# Nanobody substitutions against a BON domain-containing protein

The target is a BON domain-containing protein from Bryobacteraceae bacterium.

Target sequence: MRSLTVLLLGAALSTGVAAQSSDDGRITDEVRRRLAGDPDVKCGACEVDTVNGIVTIRGTVDKEKFRAKAEKLAKKVKGVKGITNELKVKNPL

Starting nanobody, numbered sequentially along the chain: QVQLQESGGGLVQPGGSLRLSCAASGTLSRLFDLGWYRQAPGKERELVASIYPTGRTSYAESVEGRFTISRDNVKNTLYLQMNSLKPEDTAMYYCRDALTDSWGQGTQVTVSS

In silico complex, binder last:
Amino acid sequence: MRSLTVLLLGAALSTGVAAQSSDDGRITDEVRRRLAGDPDVKCGACEVDTVNGIVTIRGTVDKEKFRAKAEKLAKKVKGVKGITNELKVKNPL
Amino acid sequence: QVQLQESGGGLVQPGGSLRLSCAASGTLSRLFDLGWYRQAPGKERELVASIYPTGRTSYAESVEGRFTISRDNVKNTLYLQMNSLKPEDTAMYYCRDALTDSWGQGTQVTVSS
Repeated sequence: MRSLTVLLLGAALSTGVAAQSSDDGRITDEVRRRLAGDPDVKCGACEVDTVNGIVTIRGTVDKEKFRAKAEKLAKKVKGVKGITNELKVKNPL
Repeated sequence: QVQLQESGGGLVQPGGSLRLSCAASGTLSRLFDLGWYRQAPGKERELVASIYPTGRTSYAESVEGRFTISRDNVKNTLYLQMNSLKPEDTAMYYCRDALTDSWGQGTQVTVSS
């Protein structure tokens, strides 16, 4: 009767689909706050997504150093496993 | 800790081509960006090309259509193919692994007639 329940809980390492992290929402929110609140980066309009601890940041910044700082701020968030930094420098000086 | 070494720079005429290589002593990151940067004298270092964890690539507007970034995971090497070179491409070129914020020592590219 209950032998199949084995599959339900532990086996929820279900093949390749359970890649979603329950922590992704928290990571996204924290990264957004750090990017928007930083006096240099001020990236309130930047897009931030997190899938399985991999953060993607999109948008435009004025300088490479701000693009690099955004990456650094995101790295500090607990649970981040990787970063895809798609920020563009619109007007490199 | 990954150590990076650029090579393949040199002097080339406008319209010419060069292929830069970045050899890594360890495994190049798969979860952080790999990139090529350049710095001309008196200018800030700027991002030229990125390859993302997804395998997607991105380029600075000034080089799009002329430069191609790629990686070889067997050789553990990052490449930058540079075509249709212009004098404004003259700079020291660096590779970077964003995971460790590791940089190479650079290879000079000079485009001059």

All structures and outcomes here are computed predictions, not laboratory measurements.

## P to H at position 53

Changing P to H at position 53, in the binder's CDR2 loop, makes the modelled interface deteriorate. Proline rests against target T84, whereas the histidine variant cannot be placed reliably, so its contacts offer no explanation. The starting design remains the parent sequence.

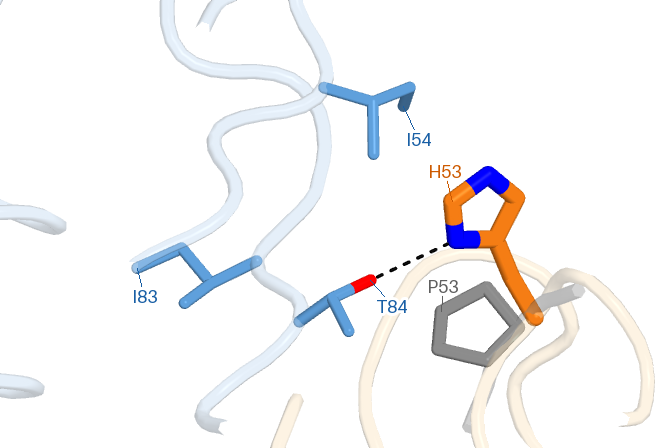
P to H at position 53, with the old side chain in gray, the new one in orange and target I54, I83 and T84 in blue. Throughout, dashed lines are the polar contacts of just the one model drawn; a bond that most other predictions lack is treated as absent in the text.

## D to E at position 33

With D to E at position 33, in CDR1, the modelled interface deteriorates sharply. Aspartate lies against target T84 and N85 and hydrogen-bonds to the N85 backbone, despite the nearby negative charge of target E71. Glutamate leaves the pose uncertain, perhaps because its extra carbon spoils that fit. D33 stays.

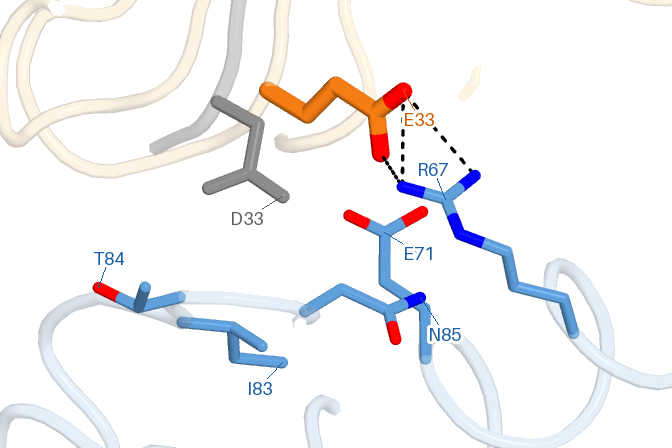
D to E at position 33, with target R67, E71, T84 and N85.

## P to F at position 53

The modelled interface improves with P to F at position 53. The side chain trades its contact with target T84 for packing against target I54, and binder L99 gains a backbone hydrogen bond to target K75. A nonpolar ring plausibly suits isoleucine better than the more polar histidine does. This variant becomes the parent sequence.

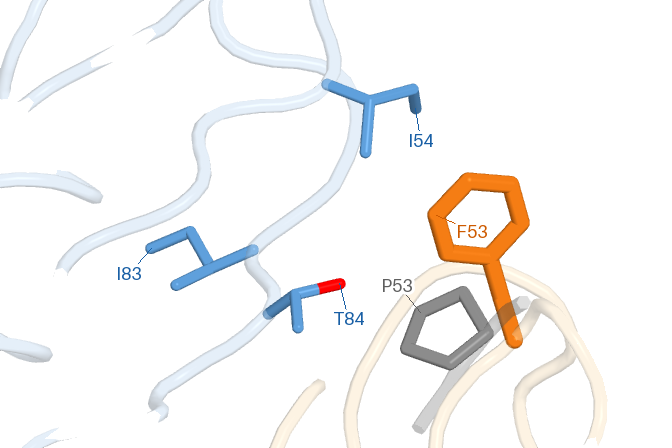
P to F at position 53, beside target I54, I83 and T84.

## L to E at position 99

Substituting L to E at position 99, in CDR3, improves the modelled interface. The backbone hydrogen bond to target K75 persists, and binder framework residue E44 gains a salt bridge with target K63. E99 forms no salt bridge itself, though a negative charge may be welcome near lysine. The substitution is carried forward.

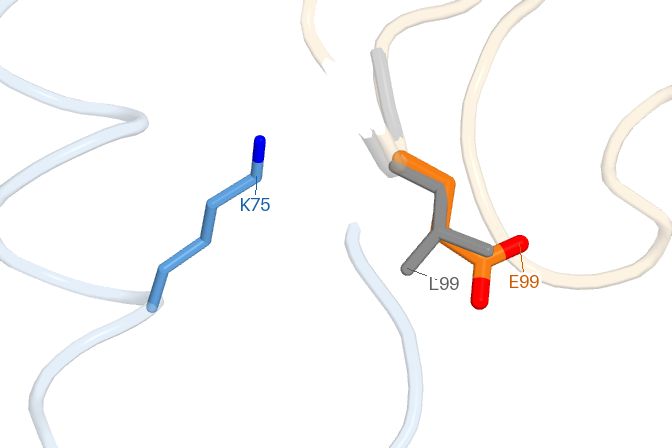
L to E at position 99, with target K75.

## F to Y at position 32

After F to Y at position 32, in CDR1, the modelled interface deteriorates. Both rings sit against target K75, K81, G82 and I83, so the contacts do not explain the difference. One possibility is that tyrosine's hydroxyl is costly to shield from water. The parent sequence keeps F32.

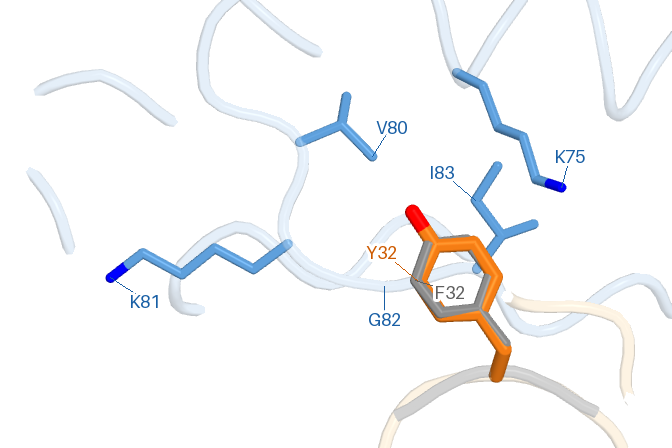
F to Y at position 32, among target K75, K81, G82 and I83.

## F to Y at position 32, A to S at position 98

Pairing F to Y at position 32 with A to S at position 98 makes the modelled interface deteriorate greatly. The ring keeps its neighbours, and serine in CDR3 retains alanine's backbone hydrogen bond to target K75. The loss exceeds that from tyrosine alone, suggesting an added cost from serine that the contacts do not reveal. Neither is kept.

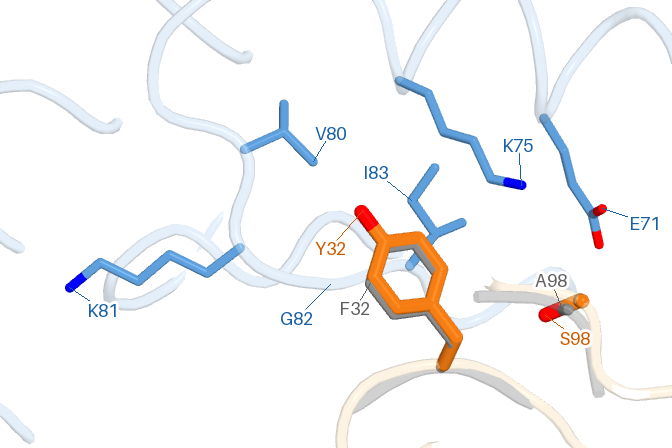
F to Y at position 32 and A to S at position 98, with target E71, K75, K81 and I83.

## S to D at position 58, E to Y at position 99

This variant combines S to D at position 58 with E to Y at position 99, and the modelled interface deteriorates markedly. In CDR2, a hydrogen bond to target K88 becomes a salt bridge, while Y99 keeps the backbone bond to target K75. Binder R96 also ceases to lie near the like charge of K75.

These contacts sound favorable and do not account for the result. Losing the charge at position 99 may matter, but neither substitution is tested alone. Both are dropped.

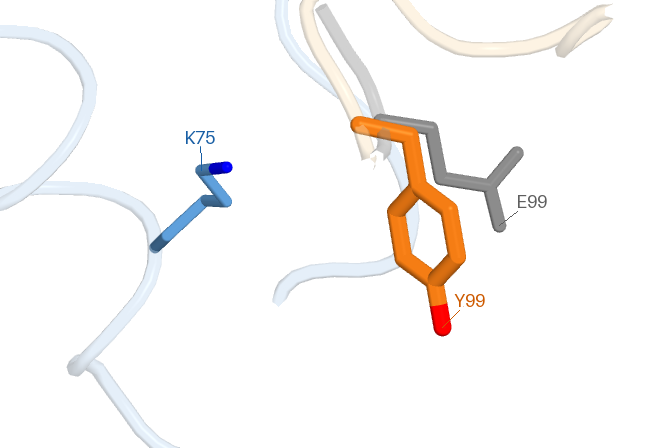
E to Y at position 99, next to target K75.

## F to K at position 32, D to N at position 33

The modelled interface deteriorates severely with F to K at position 32 and D to N at position 33. No dependable pose emerges to compare with the packing of F32 or the hydrogen bond of D33. Lysine would bring positive charge toward target K75 and K81, and asparagine removes a negative charge, so either could contribute. The parent sequence stands.

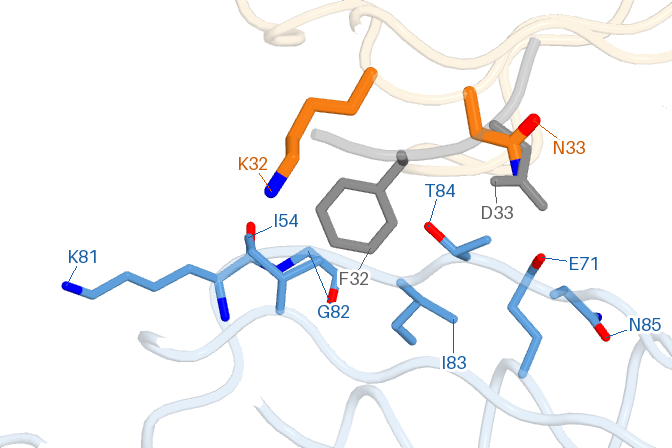
F to K at position 32 and D to N at position 33, laid onto the parent's pose, with target E71, K81, I83 and N85.

## F to L at position 32

On changing F to L at position 32, the modelled interface deteriorates steeply. Phenylalanine covers target K75 and the stretch from K81 to I83, but with leucine the binder's placement is unresolved. Hydrophobicity alone seems insufficient, and the broad, flat ring may be what fits. F32 is retained.

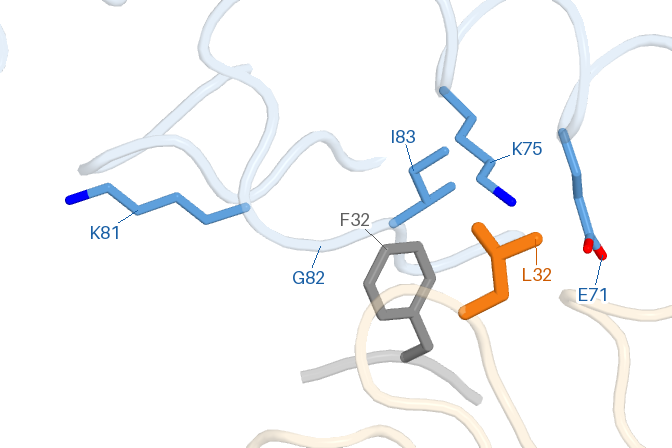
F to L at position 32, with target K75, K81, G82 and I83.

## R to S at position 30

R to S at position 30, in CDR1, causes the modelled interface to deteriorate. Neither residue touches the target consistently, yet the salt bridge between binder E44 and target K63 disappears. The effect may be indirect, through loop shape or the binder's orientation. R30 stays.

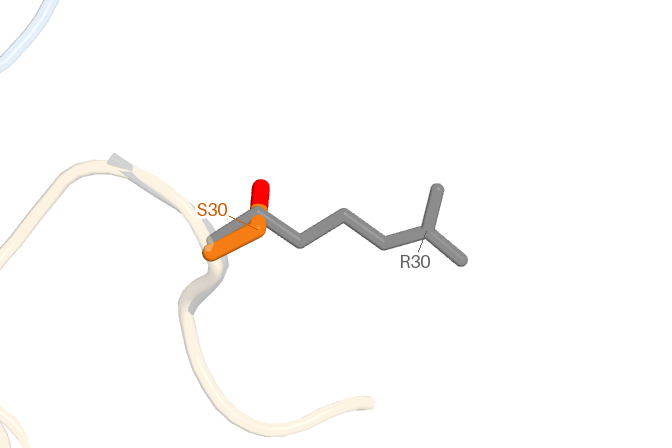
R to S at position 30, with no target residue near enough to draw.

## E to S at position 99

The modelled interface deteriorates substantially with E to S at position 99. Glutamate's backbone hydrogen-bonds to target K75, whereas serine only grazes that lysine. Since leucine and tyrosine also support the bond, a larger side chain may help position the loop, with glutamate adding a suitable charge. E99 remains in the parent sequence.

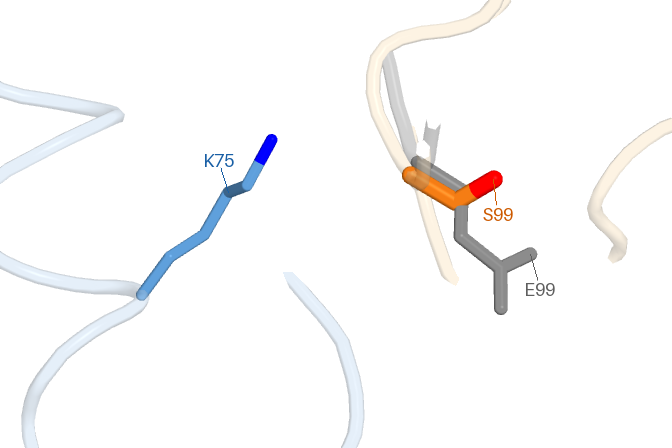
E to S at position 99, beside target K75.

## D to E at position 33, with F53 and E99 present

Applied to the current parent sequence, D to E at position 33 again makes the modelled interface deteriorate sharply. Aspartate's contact with target T84 and hydrogen bond to the N85 backbone give way to an uncertain pose. Seeing this in both backgrounds suggests that side-chain length matters here, and aspartate is kept.

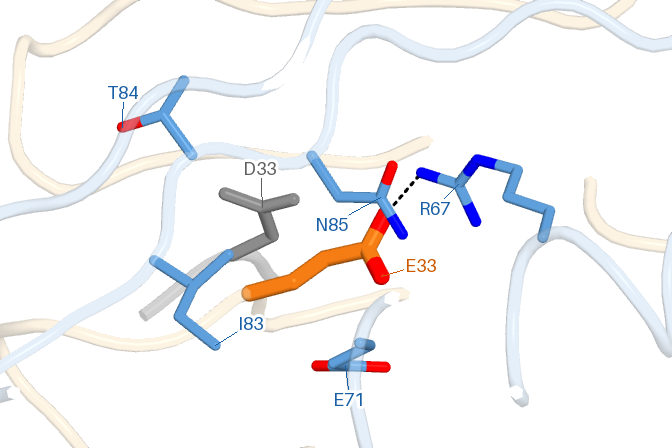
D to E at position 33, near target R67, E71, T84 and N85.

## F to T at position 32, E to Q at position 99

When F to T at position 32 accompanies E to Q at position 99, the modelled interface deteriorates heavily. Both original residues contact target K75, and the variant has no trustworthy placement. It removes an aromatic ring and a negative charge together, so their costs cannot be separated. Neither substitution is carried forward.

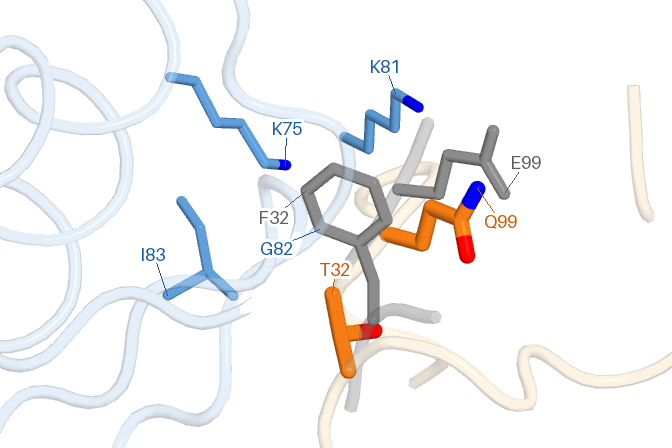
F to T at position 32 and E to Q at position 99, with target K75, K81, G82 and I83.

## R to K at position 96, D to S at position 101

Together, R to K at position 96 and D to S at position 101 make the modelled interface deteriorate greatly. In the parent's CDR3, R96 forms a salt bridge with target E71 despite nearby target R67 and K75, while D101 just brushes K75. The variant's pose is unclear. Lysine may not reproduce arginine's geometry, or the lost acid may matter. Both originals stay.

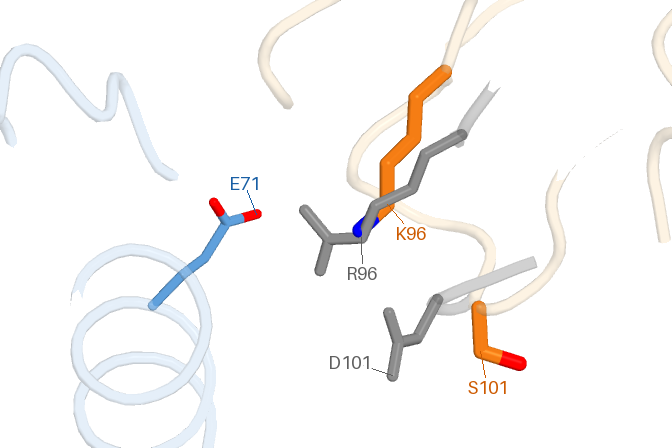
R to K at position 96 and D to S at position 101, with target E71.

## D to Q at position 101

With D to Q at position 101, the modelled interface deteriorates markedly. Glutamine settles against target K72 in place of aspartate's faint contact with target K75. Binder A98 loses its backbone hydrogen bond to K75, and binder R96 is no longer near that lysine. Aspartate may therefore help hold CDR3 and K75 together, and it is retained.

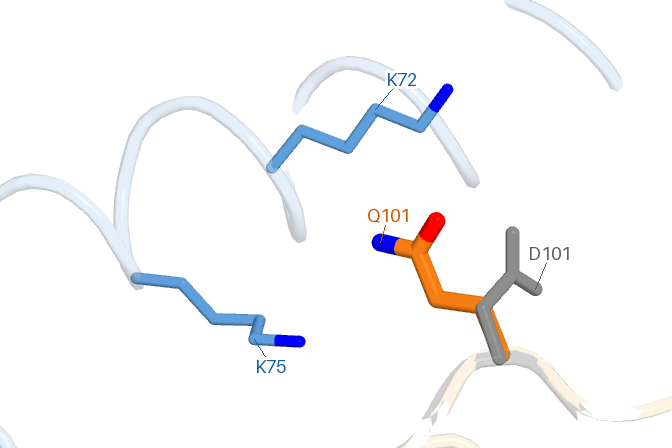
D to Q at position 101, alongside target K72 and K75.

## L to N at position 31, T to N at position 54

Combining L to N at position 31 with T to N at position 54 improves the modelled interface. In CDR1, N31 preserves leucine's packing against target I54 and its backbone-to-backbone hydrogen bond with target I83. It also replaces packing against target K81 with a hydrogen bond to that residue's backbone.

Binder position 54, in CDR2, has no lasting target contact before or after. The new hydrogen bond is a plausible explanation, but no variant isolates either substitution. Both enter the parent sequence.

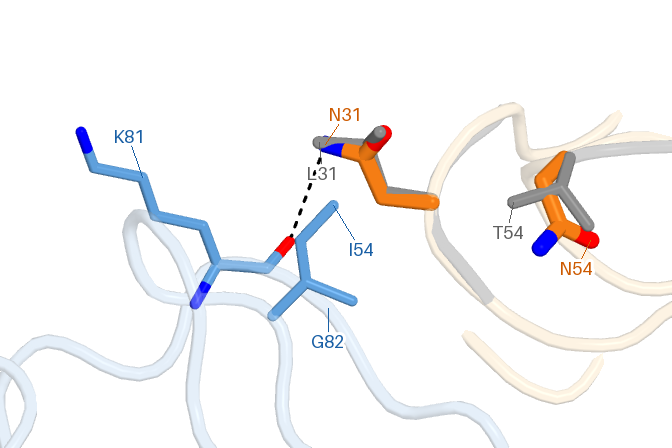
L to N at position 31 and T to N at position 54 of the binder, with target I54, K81 and G82.

## F to I at position 32

The modelled interface deteriorates severely after F to I at position 32. Without the ring against target K75, K81, G82 and I83, the prediction settles on no clear arrangement. Like leucine, branched isoleucine appears to be a poor stand-in for a flat aromatic surface. The parent sequence is unchanged.

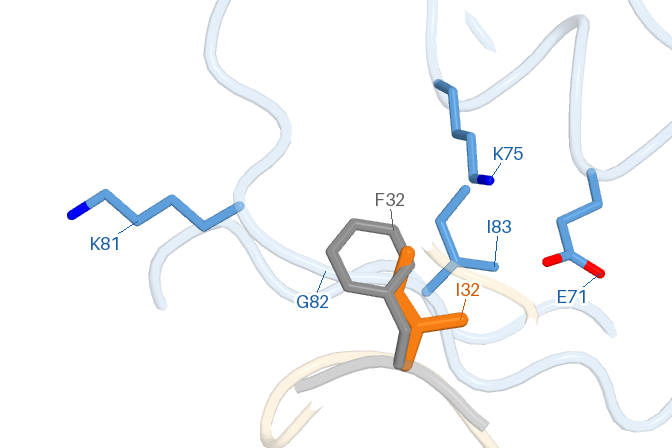
F to I at position 32, among target K75, K81, G82 and I83.

## The resulting design

The best design overall carries L to N at position 31, P to F at position 53, T to N at position 54 and L to E at position 99. Its modelled interface improves greatly on the starting one and is predicted with confidence.

Final sequence: QVQLQESGGGLVQPGGSLRLSCAASGTLSRNFDLGWYRQAPGKERELVASIYFNGRTSYAESVEGRFTISRDNVKNTLYLQMNSLKPEDTAMYYCRDAETDSWGQGTQVTVSS

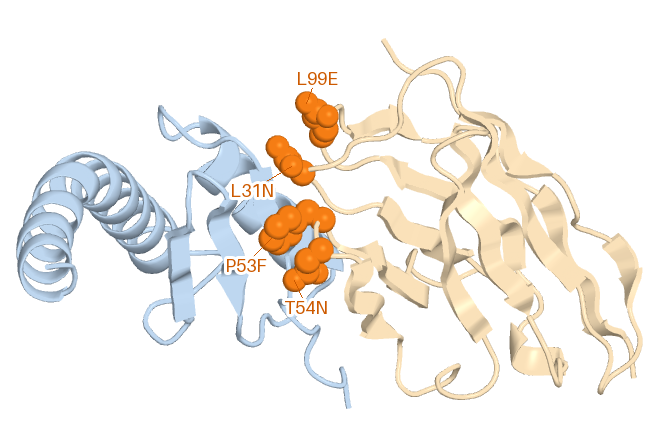
The whole final complex, with the target in pale blue, the binder in pale orange and the side chains that differ from the start as orange spheres.

## What this target wants from a binder

The predictions favor a CDR1 fitted closely to the target stretch from K81 to N85. Binder position 32 prefers phenylalanine to every alternative tried, and position 33 prefers short aspartate to glutamate. Asparagine at 31, tested only alongside asparagine at 54, offers a hydrogen bond to the target backbone.

In CDR2, they favor a nonpolar ring at position 53 against target I54. Binder Y52 and R56 meet target E86, and binder S58 hydrogen-bonds to target K88. From the framework, Y37 contacts target E64 and R67, and E44 pairs with target K63. Binder Y37, E44, Y52 and R56 are never varied, so their preferences remain untested.

In CDR3, the favored arrangement has R96 paired with target E71, the backbones of A98 and E99 bonded to target K75, and acidic side chains at 99 and 101.

The predictions argue against removing or hydroxylating the ring at 32, lengthening the acid at 33, placing histidine at 53 or neutralizing the CDR3 acids. They also caution against treating residues with little direct contact, such as binder R30 and D101, as free to change.